Target, a MipA/OmpV family protein from Rhabdonatronobacter sediminivivens: MALAESPRLAFGLGPQAVIAPSYPGADSYTARPGAIFQLQNLRLGGVTLSESDGWFDRDGTGFRGSLRVLSARKASDNPELQGLEDLSTALELGGGIYHKTREFQIYLDLRHGVTGHRGWVGEAGIDMFLRPVDGLTLAAGPRVGFADGGYMRQYFGVTGAESADSGLAAFTPGSGFHSAGVGLRAVYELNQDWAILGSVGYDRLIGDAGRSPIARQGSRDQFSVTLGVARVLRLH

Starting binder, a 115-residue nanobody: QVQLQESGGGLVQAGGSLRLSCAASGSTISNRRMTWYRQAPGKQREWVATMYKKDETDYASSVEGRFTLSRDNAKNTVYLQMNSLKPEDTAVYYCNLLVGRTLYWGQGTQVTVSS

The site combined acidic side chains (target Asp27 and Glu80), a basic one (target Arg216) and exposed backbone around target Gly167. The binder met the charges with Lys53, Glu56 and Asp58 of CDR2 and Arg101 of CDR3, and the backbone with Tyr37, Trp47 and Thr50. Numbering is sequential along each chain, not by an antibody scheme.

All structures and binding effects described here were computed, and none was measured. Each design was compared with the reference, the best design up to that point.

## Design 1: D58S

Adding D58S to the binder was predicted to weaken binding. Asp58 in CDR2 had rested against target Ala169 and formed a salt bridge with target Arg216. The small, neutral serine scarcely reached either, which probably explained the loss.

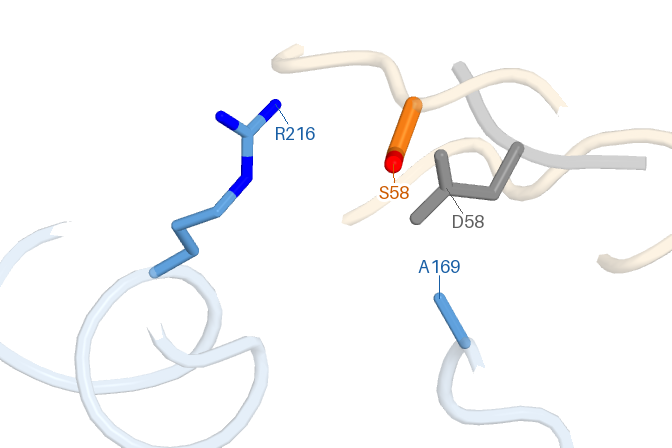
D58S beside target Ala169 and Arg216, with the old side chain gray, the new one orange and target residues blue. Dashes in these pictures mark polar contacts in a single prediction; some don't hold up in repeat predictions, and the text doesn't count them.

## Design 2: D58E

With D58E engineered in, the binder was modelled as a looser partner. Glutamate kept the salt bridge to target Arg216 but left target Ala169, whose backbone also lost its hydrogen bond from binder Tyr52. Charge alone seemed insufficient at position 58, where aspartate's shorter reach apparently fitted better.

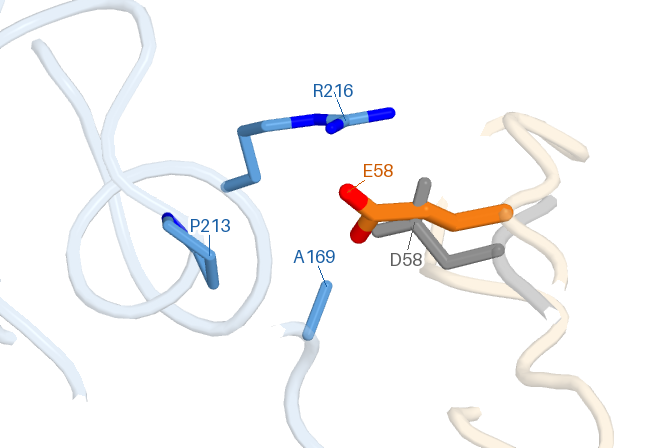
D58E with target Ala169, Pro213 and Arg216.

## Design 3: L98R

Versus the reference, the L98R variant was predicted to bind about equally well. Leu98 in CDR3 had lain against target Glu80. Arginine kept that contact, adding salt bridges to target Asp27 and Glu80 and hydrogen bonds to target Gln217. The cost of stripping water from these groups may have offset the new bonds, and the mutation was not retained.

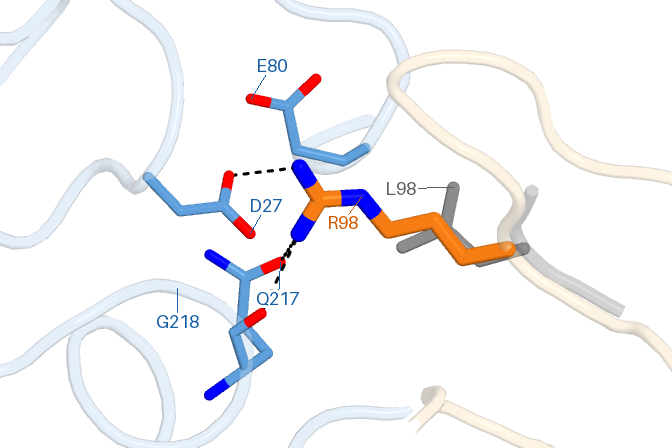
L98R with target Asp27, Glu80, Gln217 and Gly218.

## Design 4: L103A

Computed binding after L103A was essentially unchanged. Leu103 in CDR3 had only grazed target Pro79 and Gln82, so little was presumably given up when alanine made no lasting contact. Binder Arg101 also lost hydrogen bonds to target Ser28 and Asn78, without evident cost. The starting binder remained the reference.

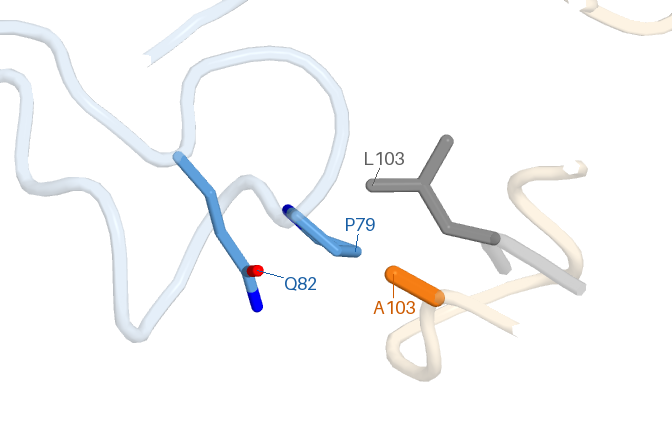
L103A with target Pro79 and Gln82.

## Design 5: E56Y/R101D

With the reference as the baseline, E56Y/R101D greatly lowered predicted affinity. Binder Glu56 had paired with target Arg216, and binder Arg101 with target Glu80. The variant could not be placed reliably on the target, so its contacts were unknown. Removing one complementary charge and reversing another were both plausible causes, which this design could not separate.

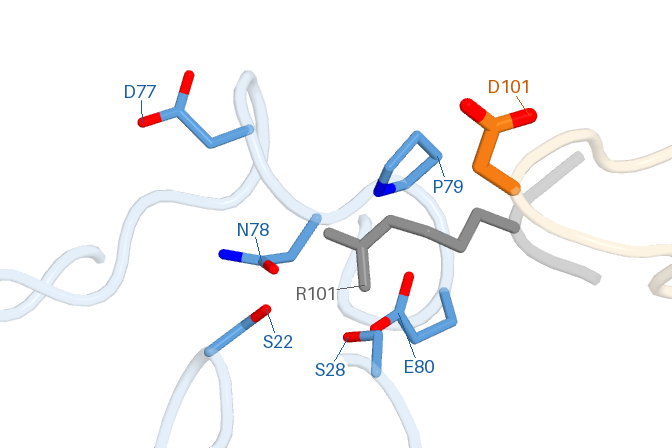
R101D, with the variant laid onto the earlier pose, near target Ser28, Asp77, Asn78 and Glu80.

## Design 6: Y52L/R101K

The Y52L/R101K variant gained predicted affinity and became the reference. In CDR2, Tyr52 had hydrogen-bonded to the backbone of target Ala169 and touched target Pro213 and Arg216. Leucine lay against target Arg216 and Gln217, and binder Lys53 now reached that glutamine too.

In CDR3, Lys101 preserved arginine's salt bridge to target Glu80 and hydrogen bonds to target Ser28 and Asn78. It gave up a bond to the backbone of target Asp77 and settled against target Pro79 and Glu80. Closer packing may have helped at either position, but neither mutation was tested alone.

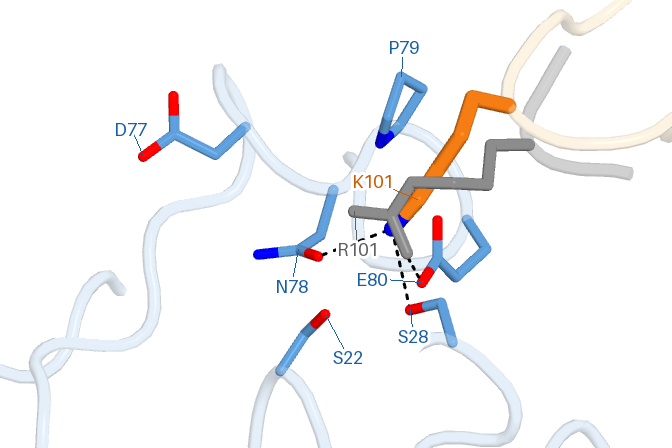
R101K with target Ser28, Asp77, Asn78, Pro79 and Glu80.

## Design 7: R33I

Introducing R33I was expected to make binding weaker. Arg33 in CDR1 had donated a hydrogen bond to the backbone of target Glu80 and leaned on target Leu168. Isoleucine touched target Gln217 instead, and binder Trp47 lost its bond to the backbone of target Gly167. New packing elsewhere apparently did not repay these polar contacts.

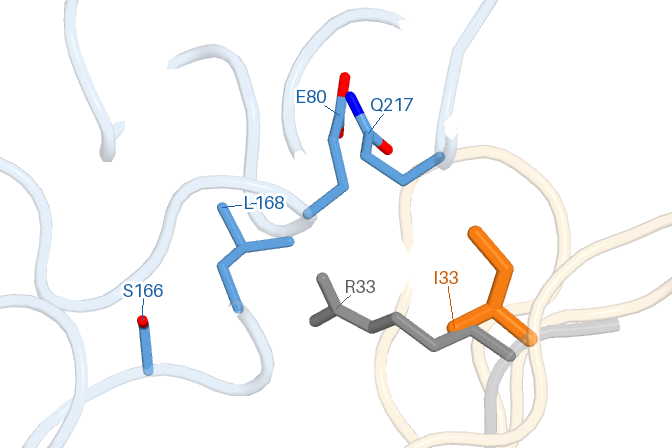
R33I with target Glu80, Ser166, Leu168 and Gln217.

## Design 8: E56Y

Carrying E56Y, the binder was predicted to be a far looser partner. Tyrosine removed the charge that had paired with target Arg216, and no dependable binding arrangement emerged. This mutation was thus damaging by itself, suggesting that it contributed in design 5, although the effect of R101D remained unresolved.

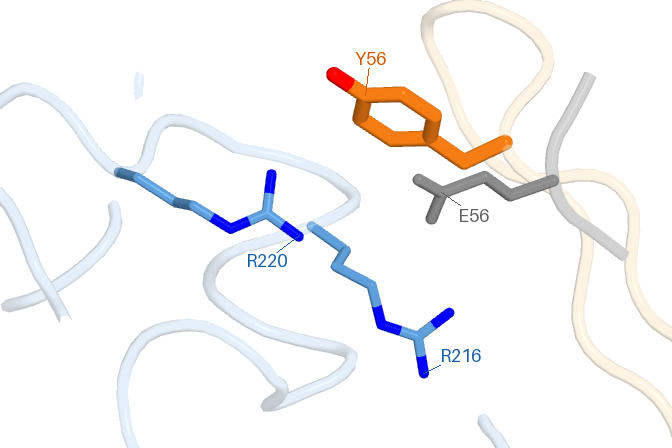
E56Y with target Arg216 and Arg220.

## Design 9: L103F

Against the reference, the L103F variant was modelled as the stronger binder, and the mutation was carried forward. Binder Leu103 had by now been resting on target Gln82, whereas phenylalanine covered target Glu80 as well. Binder Arg33 also gained a hydrogen bond to the backbone of target Ser166. Since alanine had earlier cost little, the broad ring probably reached surface that leucine used poorly.

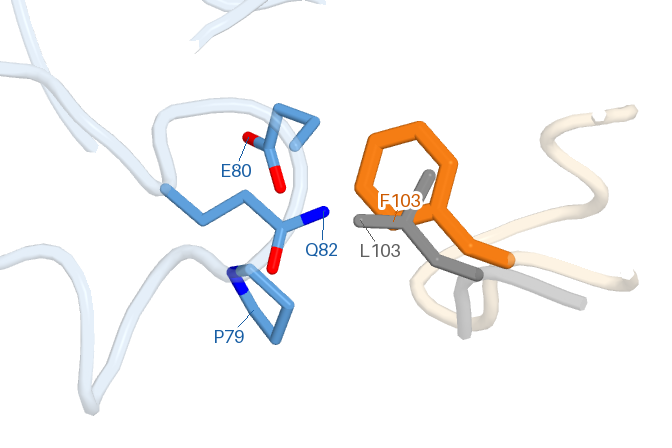
L103F with target Pro79, Glu80 and Gln82.

## Design 10: E56D/F103L

Predicted binding after E56D/F103L was sharply reduced. In the reference, binder Glu56 bridged both target Arg216 and Arg220, but the shorter aspartate reached only the first. The restored Leu103 merely brushed target Gln82, and binder Lys101 lost its salt bridge to target Glu80. Undoing design 9 probably explained part of the fall, and the shortened acid may have added to it.

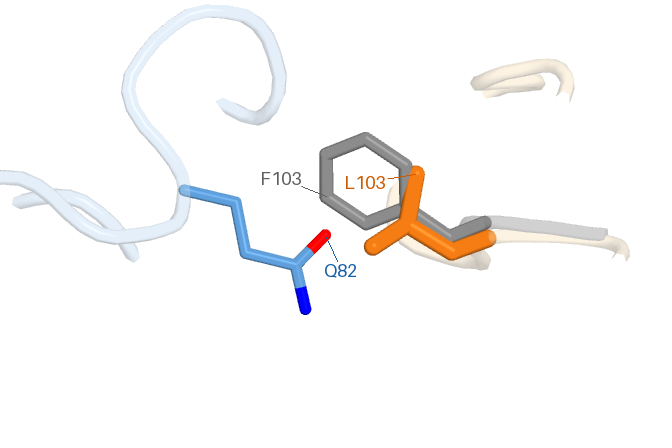
F103L near target Gln82, with the old binder laid onto the new pose.

## Design 11: K53W

Relative to the reference, K53W lowered computed affinity severely. Lys53 in CDR2 had formed a salt bridge with target Asp27 and a hydrogen bond to the backbone of target Gly218. Tryptophan engaged only target Gln217. Binder Leu98, Lys101 and Phe103 each lost an interaction with target Glu80, suggesting that the bulky ring displaced CDR3 besides removing a charge pair.

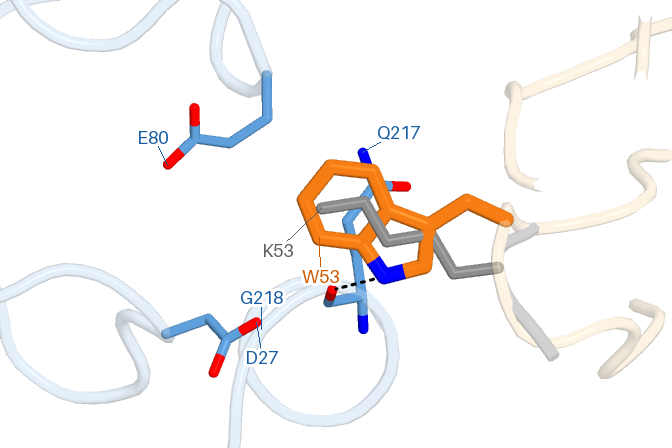
K53W near target Asp27, Glu80, Gln217 and Gly218, with the old binder laid onto the new pose.

## Design 12: L52E/D58S

The L52E/D58S variant lost much of its predicted affinity. Binder Glu52 touched target Gln217 but formed no salt bridge with target Arg216, which leucine had contacted. Binder Ser58 also let go of that arginine, and the salt bridges to target Arg220 and Glu80 disappeared. D58S had already been unfavorable alone, so the share due to L52E was uncertain.

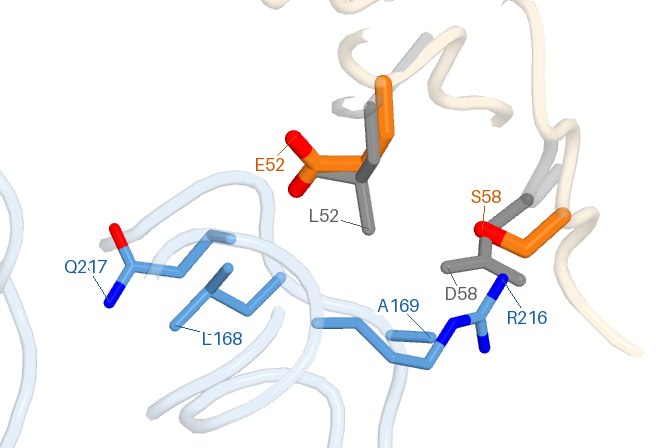
L52E/D58S with target Leu168, Ala169, Arg216 and Gln217.

## Design 13: R33F/K101F

Adding R33F/K101F was predicted to make binding much weaker. Both rings found surface, Phe33 on target Glu80, Leu168 and Gln217, and Phe101 on target Ser76, Asp77, Pro79 and Gln82. However, the arginine's hydrogen bonds to target backbone and the lysine's salt bridge to target Glu80 were gone. For this pair, nonpolar contact seemed a poor substitute for polar recognition.

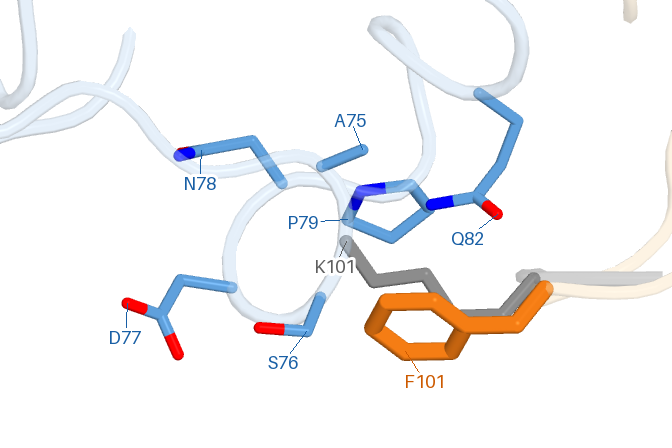
K101F near target Ser76, Asp77, Pro79 and Gln82, with the old binder laid onto the new pose.

## Design 14: D58E/F103Q

With D58E/F103Q built in, the binder was expected to be a much looser partner. Glu58 kept both target partners, Ala169 and Arg216, although binder Trp47 lost its hydrogen bond to target Gly167. Gln103 only skimmed the surface that phenylalanine had covered. Designs 2 and 9 suggested that both mutations contributed.

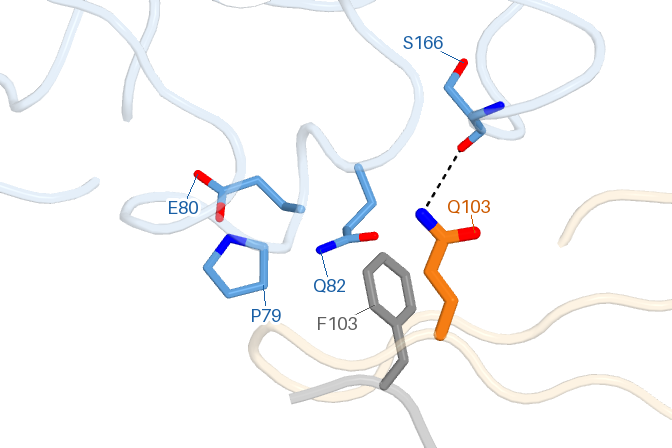
F103Q with target Pro79, Glu80, Gln82 and Ser166.

## Design 15: L52V

Compared with the reference, the L52V variant was computed to be about as good a binder. Valine preserved the packing against target Arg216 and Gln217, so either aliphatic side chain appeared adequate at this CDR2 position. Leucine was retained.

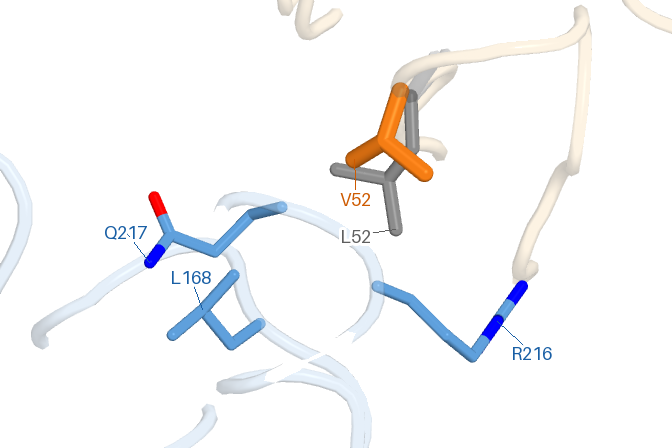
L52V with target Leu168, Arg216 and Gln217.

## Design 16: T57E

Modelled binding after T57E stayed about the same, and the reference stood. Although flanked by two salt-bridging CDR2 residues, neither threonine nor glutamate made more than glancing contact with target Arg216. The added charge was probably not positioned to form a pair.

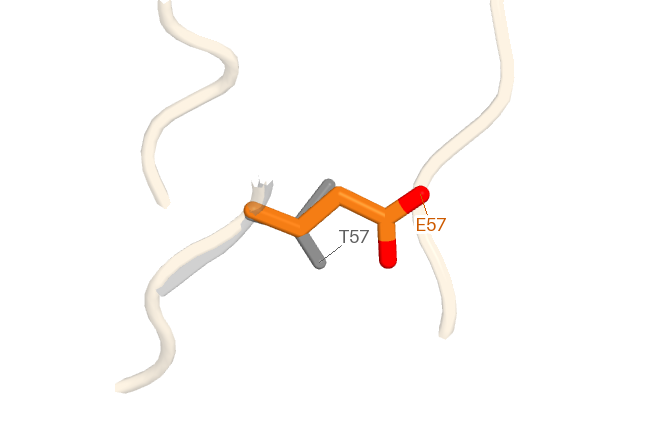
T57E, with no target residue close enough to be drawn.

## Design 17: K101Q/F103H

Taking the reference as the baseline, K101Q/F103H lowered predicted affinity. Binder Gln101 still touched target Pro79 but lacked the salt bridge to target Glu80. Binder His103 exchanged packing on target Glu80 and Gln82 for a hydrogen bond to the backbone of target Pro79. Both mutations withdrew contacts from the same glutamate, and either could have been responsible.

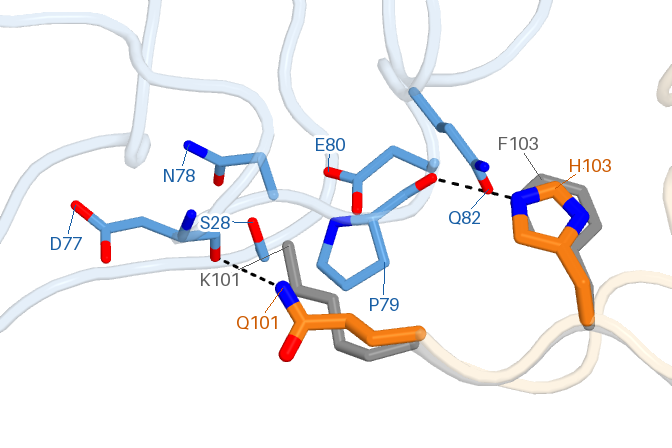
K101Q/F103H with target Asn78, Pro79, Glu80 and Gln82.

## The resulting binder

Design 9 was the best overall, carrying Y52L/R101K/L103F. It was predicted to bind far better than the starting nanobody, and its interface was modelled with confidence.

Final sequence: QVQLQESGGGLVQAGGSLRLSCAASGSTISNRRMTWYRQAPGKQREWVATMLKKDETDYASSVEGRFTLSRDNAKNTVYLQMNSLKPEDTAVYYCNLLVGKTFYWGQGTQVTVSS

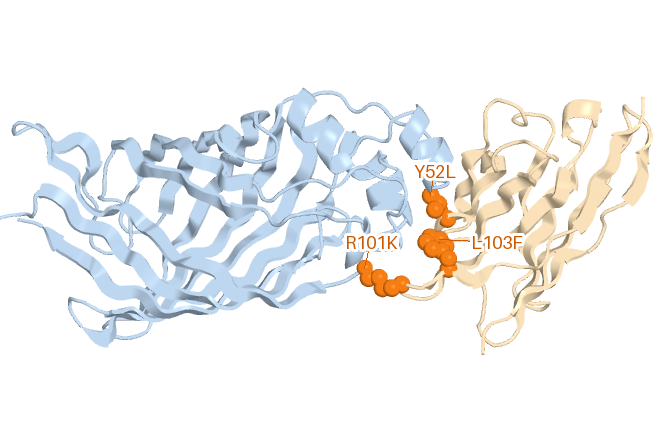
The whole final complex, with the target pale blue, the binder pale orange and side chains that differ from the start as orange spheres.

## What the target favored

The predictions favored charges matched in both sign and reach. On the binder, these were Lys53 for target Asp27, Glu56 for target Arg216 and Arg220, Asp58 for target Arg216, and a basic residue at 101 for target Glu80. Binder Arg33, Trp47 and Thr50 supplied hydrogen bonds to target backbone. Around these anchors, the favored design had a compact aliphatic residue at 52, where leucine and valine served alike, and phenylalanine at 103 across target Glu80 and Gln82.

The predictions argued against replacing the charged anchors with aromatic or other neutral residues, lengthening Asp58 and, less certainly, shortening Glu56. Extra charges at binder positions 57 and 98 brought no computed benefit, even where new salt bridges formed.